# Shaping a minibinder against a death-on-curing toxin

The starting design is a 64-residue minibinder with three helices. It lays the first and third against its target, a type II toxin-antitoxin system death-on-curing family toxin from Halocatena marina.

Target sequence: MVRIEYPTPEDIMDIHEVVVTSDTETDPGVKSPGDIEFAVDYISKGYYGKAPETIHEKTAHLMRLIAGGHPFVDGNKRTALNTVELFYRLNGYHFDYGSEVEDMLEDIARNAENVDIGRIVAYLTPTQRRTHDDARRTPANDFHHPR

Starting binder: SRREELKEIIKLIDELYVVLENSENEEEVERKYEEILEKVKKISPEEAEEFKKFFNTFQAWKGR

Predicted structure:
Amino acid sequence: MVRIEYPTPEDIMDIHEVVVTSDTETDPGVKSPGDIEFAVDYISKGYYGKAPETIHEKTAHLMRLIAGGHPFVDGNKRTALNTVELFYRLNGYHFDYGSEVEDMLEDIARNAENVDIGRIVAYLTPTQRRTHDDARRTPANDFHHPR
Amino acid sequence: SRREELKEIIKLIDELYVVLENSENEEEVERKYEEILEKVKKISPEEAEEFKKFFNTFQAWKGR
Repeated sequence: MVRIEYPTPEDIMDIHEVVVTSDTETDPGVKSPGDIEFAVDYISKGYYGKAPETIHEKTAHLMRLIAGGHPFVDGNKRTALNTVELFYRLNGYHFDYGSEVEDMLEDIARNAENVDIGRIVAYLTPTQRRTHDDARRTPANDFHHPR
Repeated sequence: SRREELKEIIKLIDELYVVLENSENEEEVERKYEEILEKVKKISPEEAEEFKKFFNTFQAWKGR
């Protein structure tokens, strides 16, 4: 059984700070901290006992809940993109960044009620592949973070 | 930690994203890419190799 490592609400907040800092045209601010917590809880624990099962399903919902749910004043698409990248990389995937992901995030941000989760999952499943995880451990992995 | 390394790498990738979205100058994009690659190498050589693969694939697609 493969244990999925999730971004935390703090990770998402840190990522949003990066987005705001990288581009002076992006306004800071959190509109709904509760929506950030819900996004993490939904993809990990689900709602009424129903949770997205695969990492790709979880990712599609994470994109919807951040880019479409608009928990921040600004920068929601880029925050969603960078959060998804963290999520995949934490779990041994590389994130394949291309125009299709940008287009999906734009569509989500424009009209969250019409998000086709199935279409997003169909795109992600063949394109996001696990990197080979070398069994070699480095000091940075072992002693830099008490979990 | 791995989590903190990844967030720093994502920060660097976001800086490149901003240049890609806002620059019409291919030379500027190349300079920023090389700058960021060197920073990623200092954090994690393994992540630098993944970053190179991603960017080369993206550049080939964008180059028409």

Helix 1 sets L6 and I10 against the target's L86, while R3, K7 and D14 form salt bridges. Helix 3 reaches the target's R89 and Y97. Mutations always refer to the binder, and each variant is built on the baseline, the best design so far. All structures and binding effects here come from structure prediction, not from experiments.

## Helix 1 and its neighbors

What happens with S1Q, R3W and E50Q, where S1 is free, R3 pairs with the target's E5 and D11, and E50 touches its T131? The modelled interaction gets much weaker, with no reliable placement of the binder. Tryptophan cannot replace arginine's salt bridges, which may contribute.

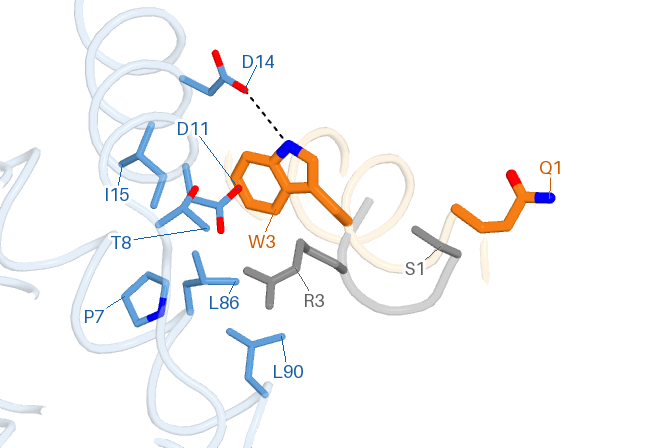
R3W and S1Q near target D11, L86 and L90, with old side chains gray, new ones orange and target residues blue. The close-ups each come from a single predicted structure, whose polar contacts are dashed; only those that persist from model to model count as bonds in the text.

L6 rests on the target's L86, R89 and L90, I13 grazes its E85 and R89, and V18 meets its S22, so how do L6D, I13S and V18L fare? They are predicted to diminish binding. The binder shifts, and D6 pairs with target R89 but leaves both leucines, suggesting that a salt bridge poorly replaces this hydrophobic packing.

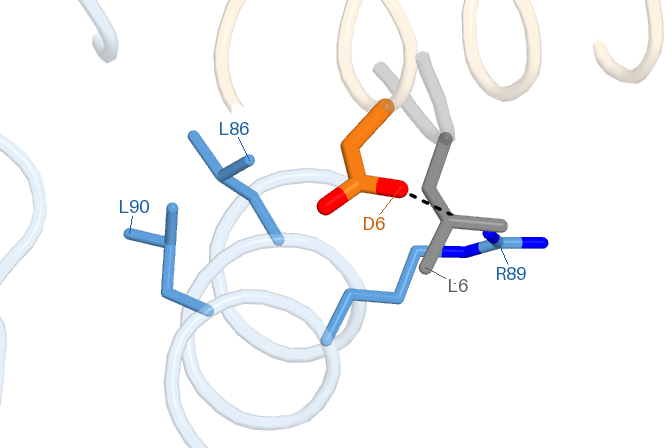
L6D by target L86, R89 and L90, with the old binder laid onto the new pose.

What about I10M, E15D and E47Y, given that I10 lies against the target's N82, E85 and L86, E15 skims its S22, and E47 pairs with its R89? Predicted binding falls sharply, and no dependable pose emerges. A poorer fit at position 10 or the lost charge pair could be responsible.

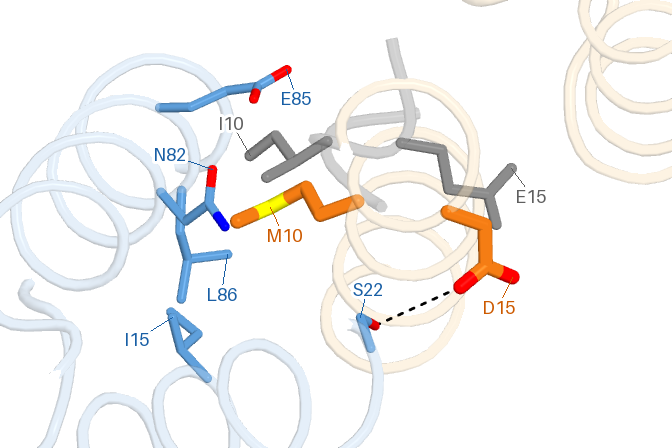
I10M and E15D with target S22, N82, E85 and L86.

How does the binder take R3A, V18D and E47R, at residues touching the target's D11, S22 and R89, respectively? The modelled interaction is far weaker and its geometry uncertain. Alanine gives up salt bridges, and R47 would plausibly repel target R89.

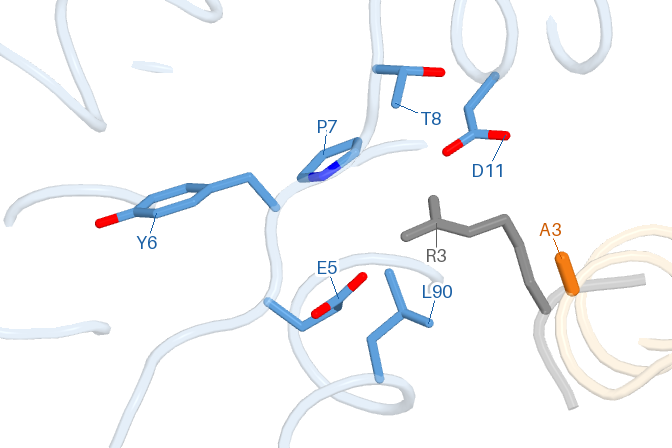
R3A near target E5 and D11, with the variant laid onto the baseline's pose.

R2 brushes the target's R89, L6 covers its leucines, and D14 bonds with its S22, N82 and R78, so what follows from R2V, L6G and D14P? Predicted binding drops steeply, leaving no trustworthy pose. Glycine and proline remove contacting side chains and probably destabilize the helix too.

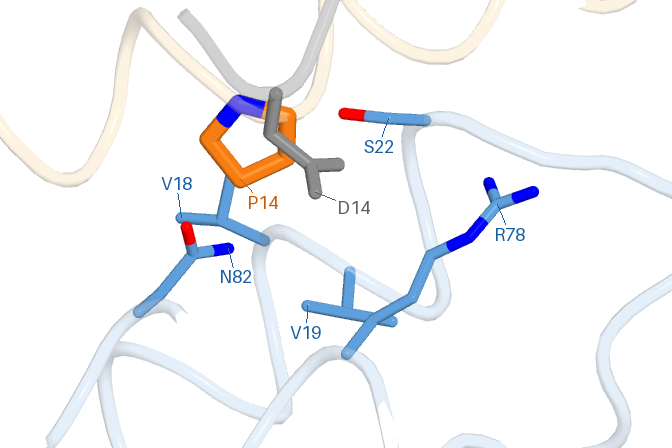
D14P among target S22, R78 and N82.

What do S1A, I10L and E50R do, changing the free S1, the contact with target N82, E85 and L86, and the contact with target T131? They are predicted to diminish binding greatly. With the binder's position unresolved, contacts cannot explain why.

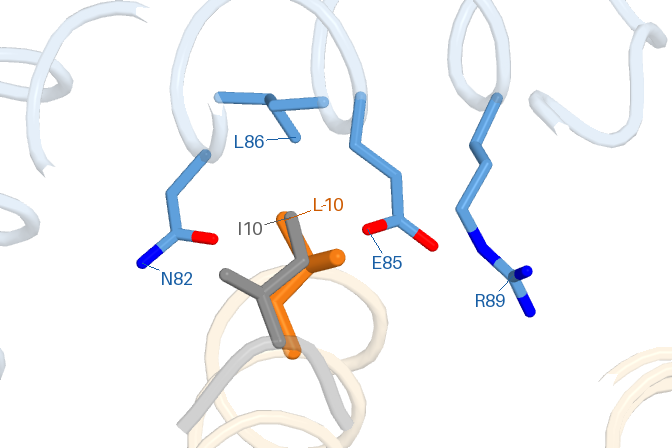
I10L beside target N82, E85 and L86.

## Helix 3 and the target's H94 to E102 stretch

E47 pairs with the target's R89, while F54 leans on its Y97 and F58 grazes that ring, so what comes of E47L, F54I and F58I? The modelled interaction is about unchanged, and the baseline stays. Both isoleucines meet target Y97, and E50 takes over the salt bridge to target R89, perhaps compensating for E47.

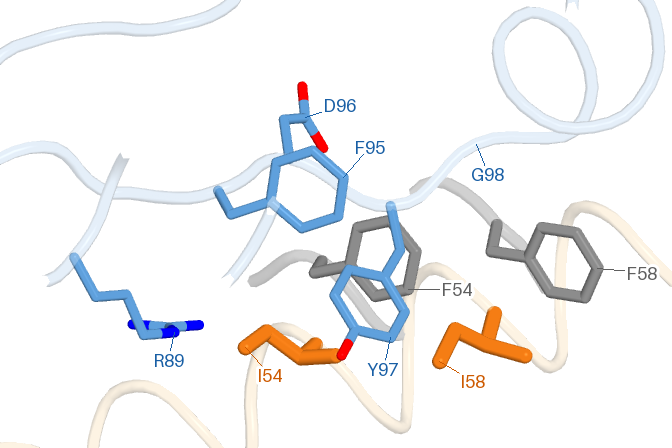
F54I and F58I around target Y97.

And if I10L, E15K and F54D alter the residues facing the target's L86, S22 and Y97? The modelled interaction gets weaker. D54 bonds with target R89 and H94, but leaves target Y97 and approaches the like charge of target E85. L10 also loses target N82, so either site may be costly.

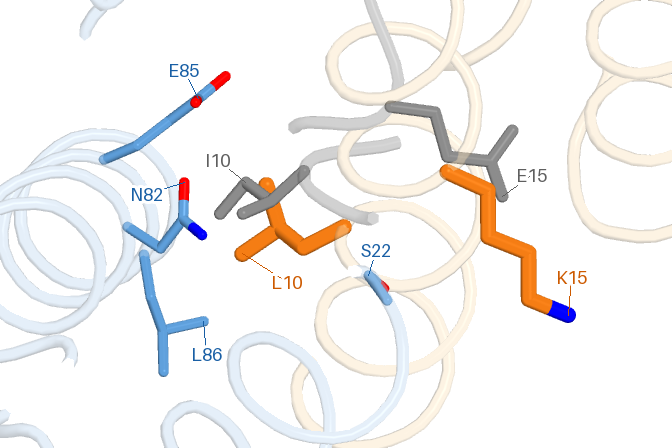
I10L and E15K with target S22, N82, E85 and L86.

What is the effect of E46D, K53R and T57I, at positions with no lasting target contact? They are predicted to boost binding, and all three enter the baseline. R53 lies against the target's H94 and pairs with its D96, while I57 reaches its H145. D46 stays free, so the gain probably comes from the other two widening the interface.

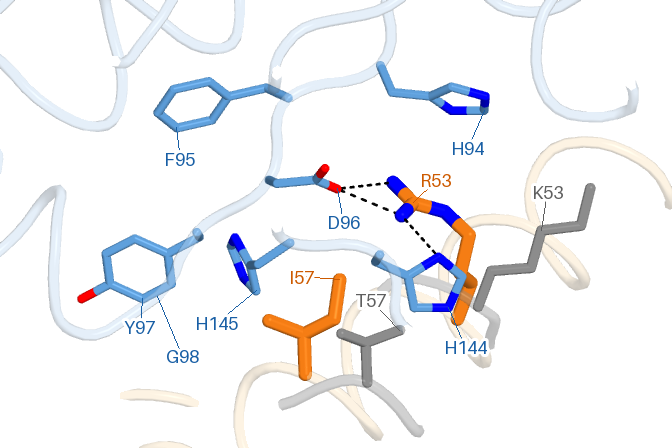
K53R and T57I near target H94, D96 and H145.

How do the conservative R3K, R53K and I57V fare, where the old residues engage the target's E5, Y6 and D11, its H94 and D96, and its H145? Predicted binding declines. The pose shifts, K53 and V57 lose steady contact, and K3 keeps target D11 and L90 but drops target E5 and Y6. Arginine's broad, branched tip likely makes bonds that lysine cannot.

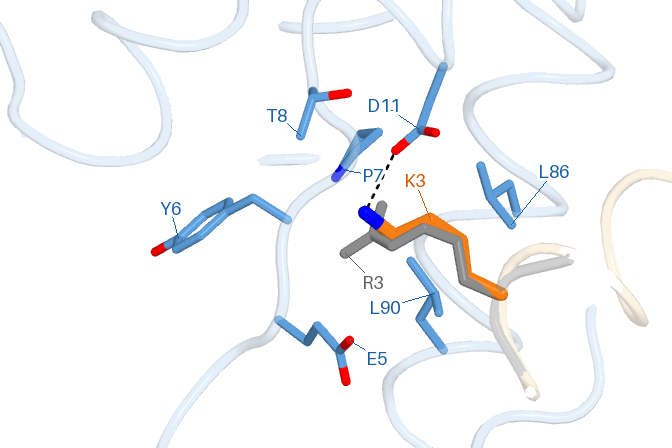
R3K beside target E5, Y6 and D11.

V19 is off the interface, F58 rests on the target's Y97, and W61 covers its G98, S99 and E102, so what do V19A, F58Q and W61S bring? The modelled interaction gets stronger, making this the baseline. Q58 and S61 hydrogen-bond to the backbone of target Y97 and S99, respectively. This loop appears to suit polar partners.

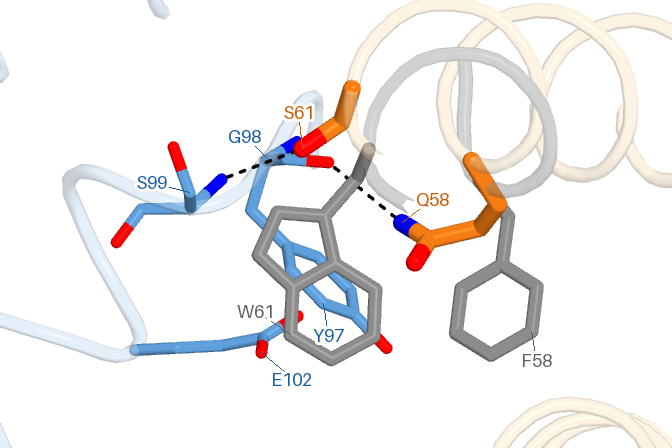
W61S and F58Q along target Y97, G98, S99 and E102.

## Both helices around the target's R89

What results from R3L, I13V and E50G, when R3 bonds to the target's E5, Y6 and D11, I13 skims its E85, and E50 touches its R89 and H94? A large loss of binding is predicted. L3 touches target D11 and L86 without polar bonds, and G50 loses the bond to target H94. Those losses likely outweigh trimming I13.

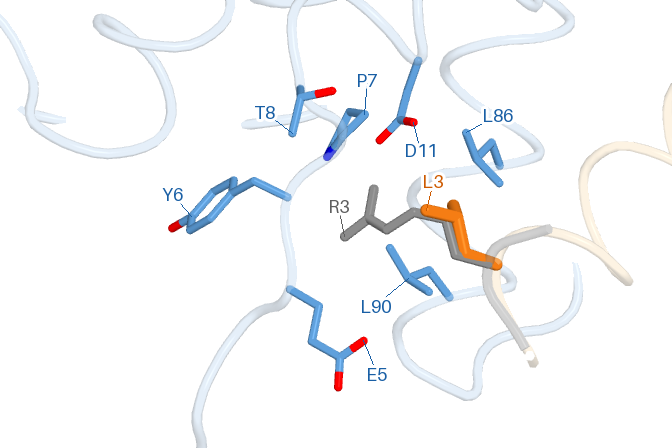
R3L near target E5, D11 and L86.

E47, E50 and R53 bond to the target's R89, H94 and D96, so what happens under E47K, E50R and R53M? The modelled interaction weakens greatly, and the binder has no reliable placement. Two new positive charges near target R89 may repel it, and methionine cannot form a salt bridge.

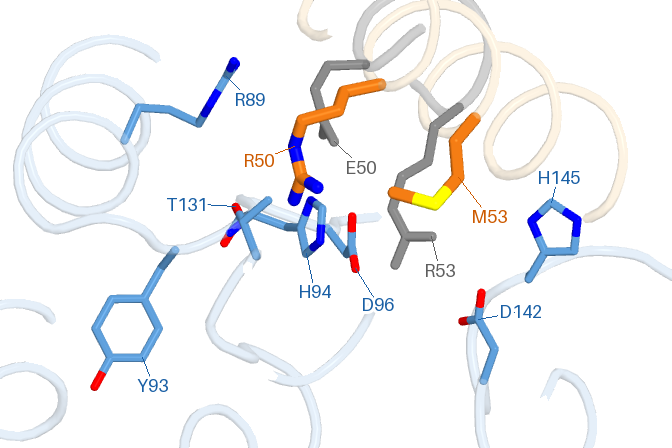
E50R and R53M near target R89, H94 and D96, with the variant laid onto the baseline's pose.

What of L6F, E50Q and Q58V, at residues meeting the target's leucines, its R89 and H94, and its Y97 backbone? They are predicted to diminish binding. F6 keeps the same partners and Q50 still bonds to target H94, but V58 loses its hold. That missing bond is one plausible cause, alongside extra bulk at 6 and lost charge at 50.

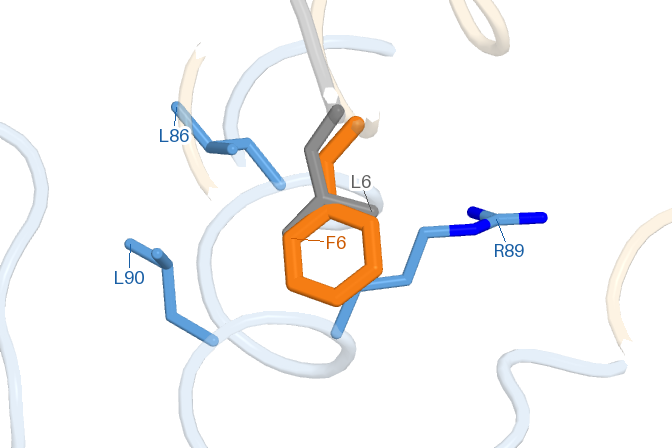
L6F against target L86, R89 and L90.

R3 and E47 form salt bridges with the target's E5, D11 and R89, and K62 is free, so how do R3Q, E47S and K62N turn out? Predicted binding is much poorer, with no settled pose. Neutral polar groups seem unable to stand in for these charges together.

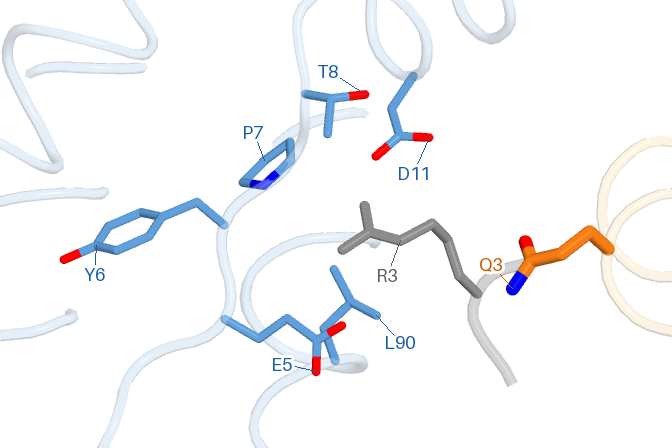
R3Q near target E5, Y6 and D11, with the variant laid onto the baseline's pose.

## The rim of the interface and helix 2

What do E5F, E15Q and Y17L change, where E5 is free, E15 grazes the target's S22, and Y17 leans on its R78 and E102? The modelled interaction strengthens, and all three join the baseline. F5 makes no steady contact, Q15 still grazes, and L17 only brushes target L81, N82 and Y97. Elsewhere, R2 trades a like-charge approach to target R89 for a bond to its backbone, which may help, but the mutated residues' contacts do not explain the gain.

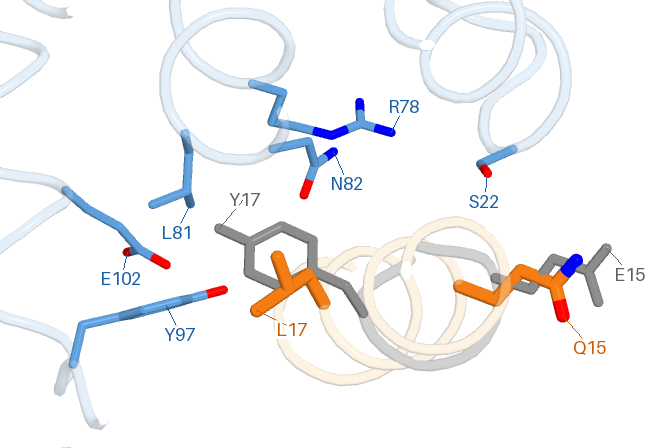
Y17L and E15Q with target S22, R78, L81, N82 and Y97.

How about K32R, Y33F and I43L, in helix 2 and without target contacts? Predicted binding holds about level, so they are not kept. The new residues also stay clear of the target, which probably explains the lack of effect.

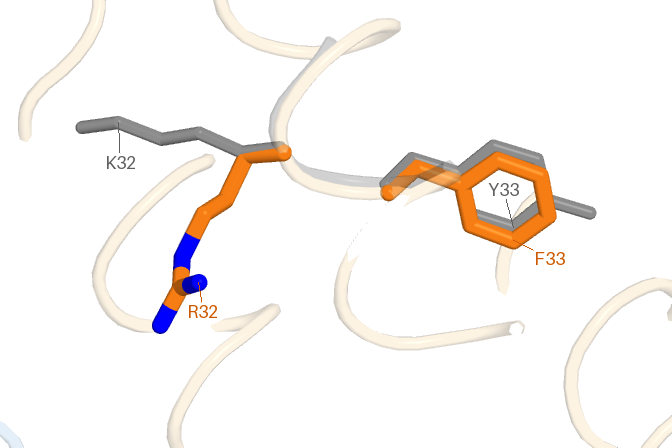
K32R and Y33F, with no target residue close enough to draw.

## What the target wants

The best design carries E5F, E15Q, Y17L, V19A, E46D, K53R, T57I, F58Q and W61S, and its modelled interaction is far stronger than that of the starting design.

Final binder: SRREFLKEIIKLIDQLLVALENSENEEEVERKYEEILEKVKKISPDEAEEFKRFFNIQQASKGR

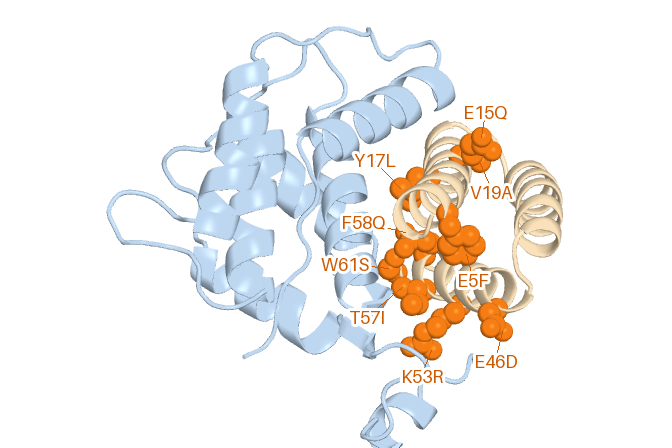
The final complex, target pale blue and binder pale orange, with side chains that differ from the start as orange spheres.

Because mutations come in groups, single-position lessons are inferences. On helix 1, the predictions favor arginine at 3 for the target's D11 and Y6 backbone, with leucine at 6 and isoleucine at 10 around its L86. K7 and D14 supply further salt bridges, though the variants say little about alternatives there.

On helix 3, they favor an acid near the target's R89, glutamate at 50 by its H94, arginine at 53 for its D96, a hydrophobic residue at 54 on its Y97, and polar side chains at 58 and 61 for the backbone of that loop. They argue against replacing R3, putting charge on the target's leucine patch, placing positive residues at 47 and 50, and introducing glycine or proline into the contacting helices.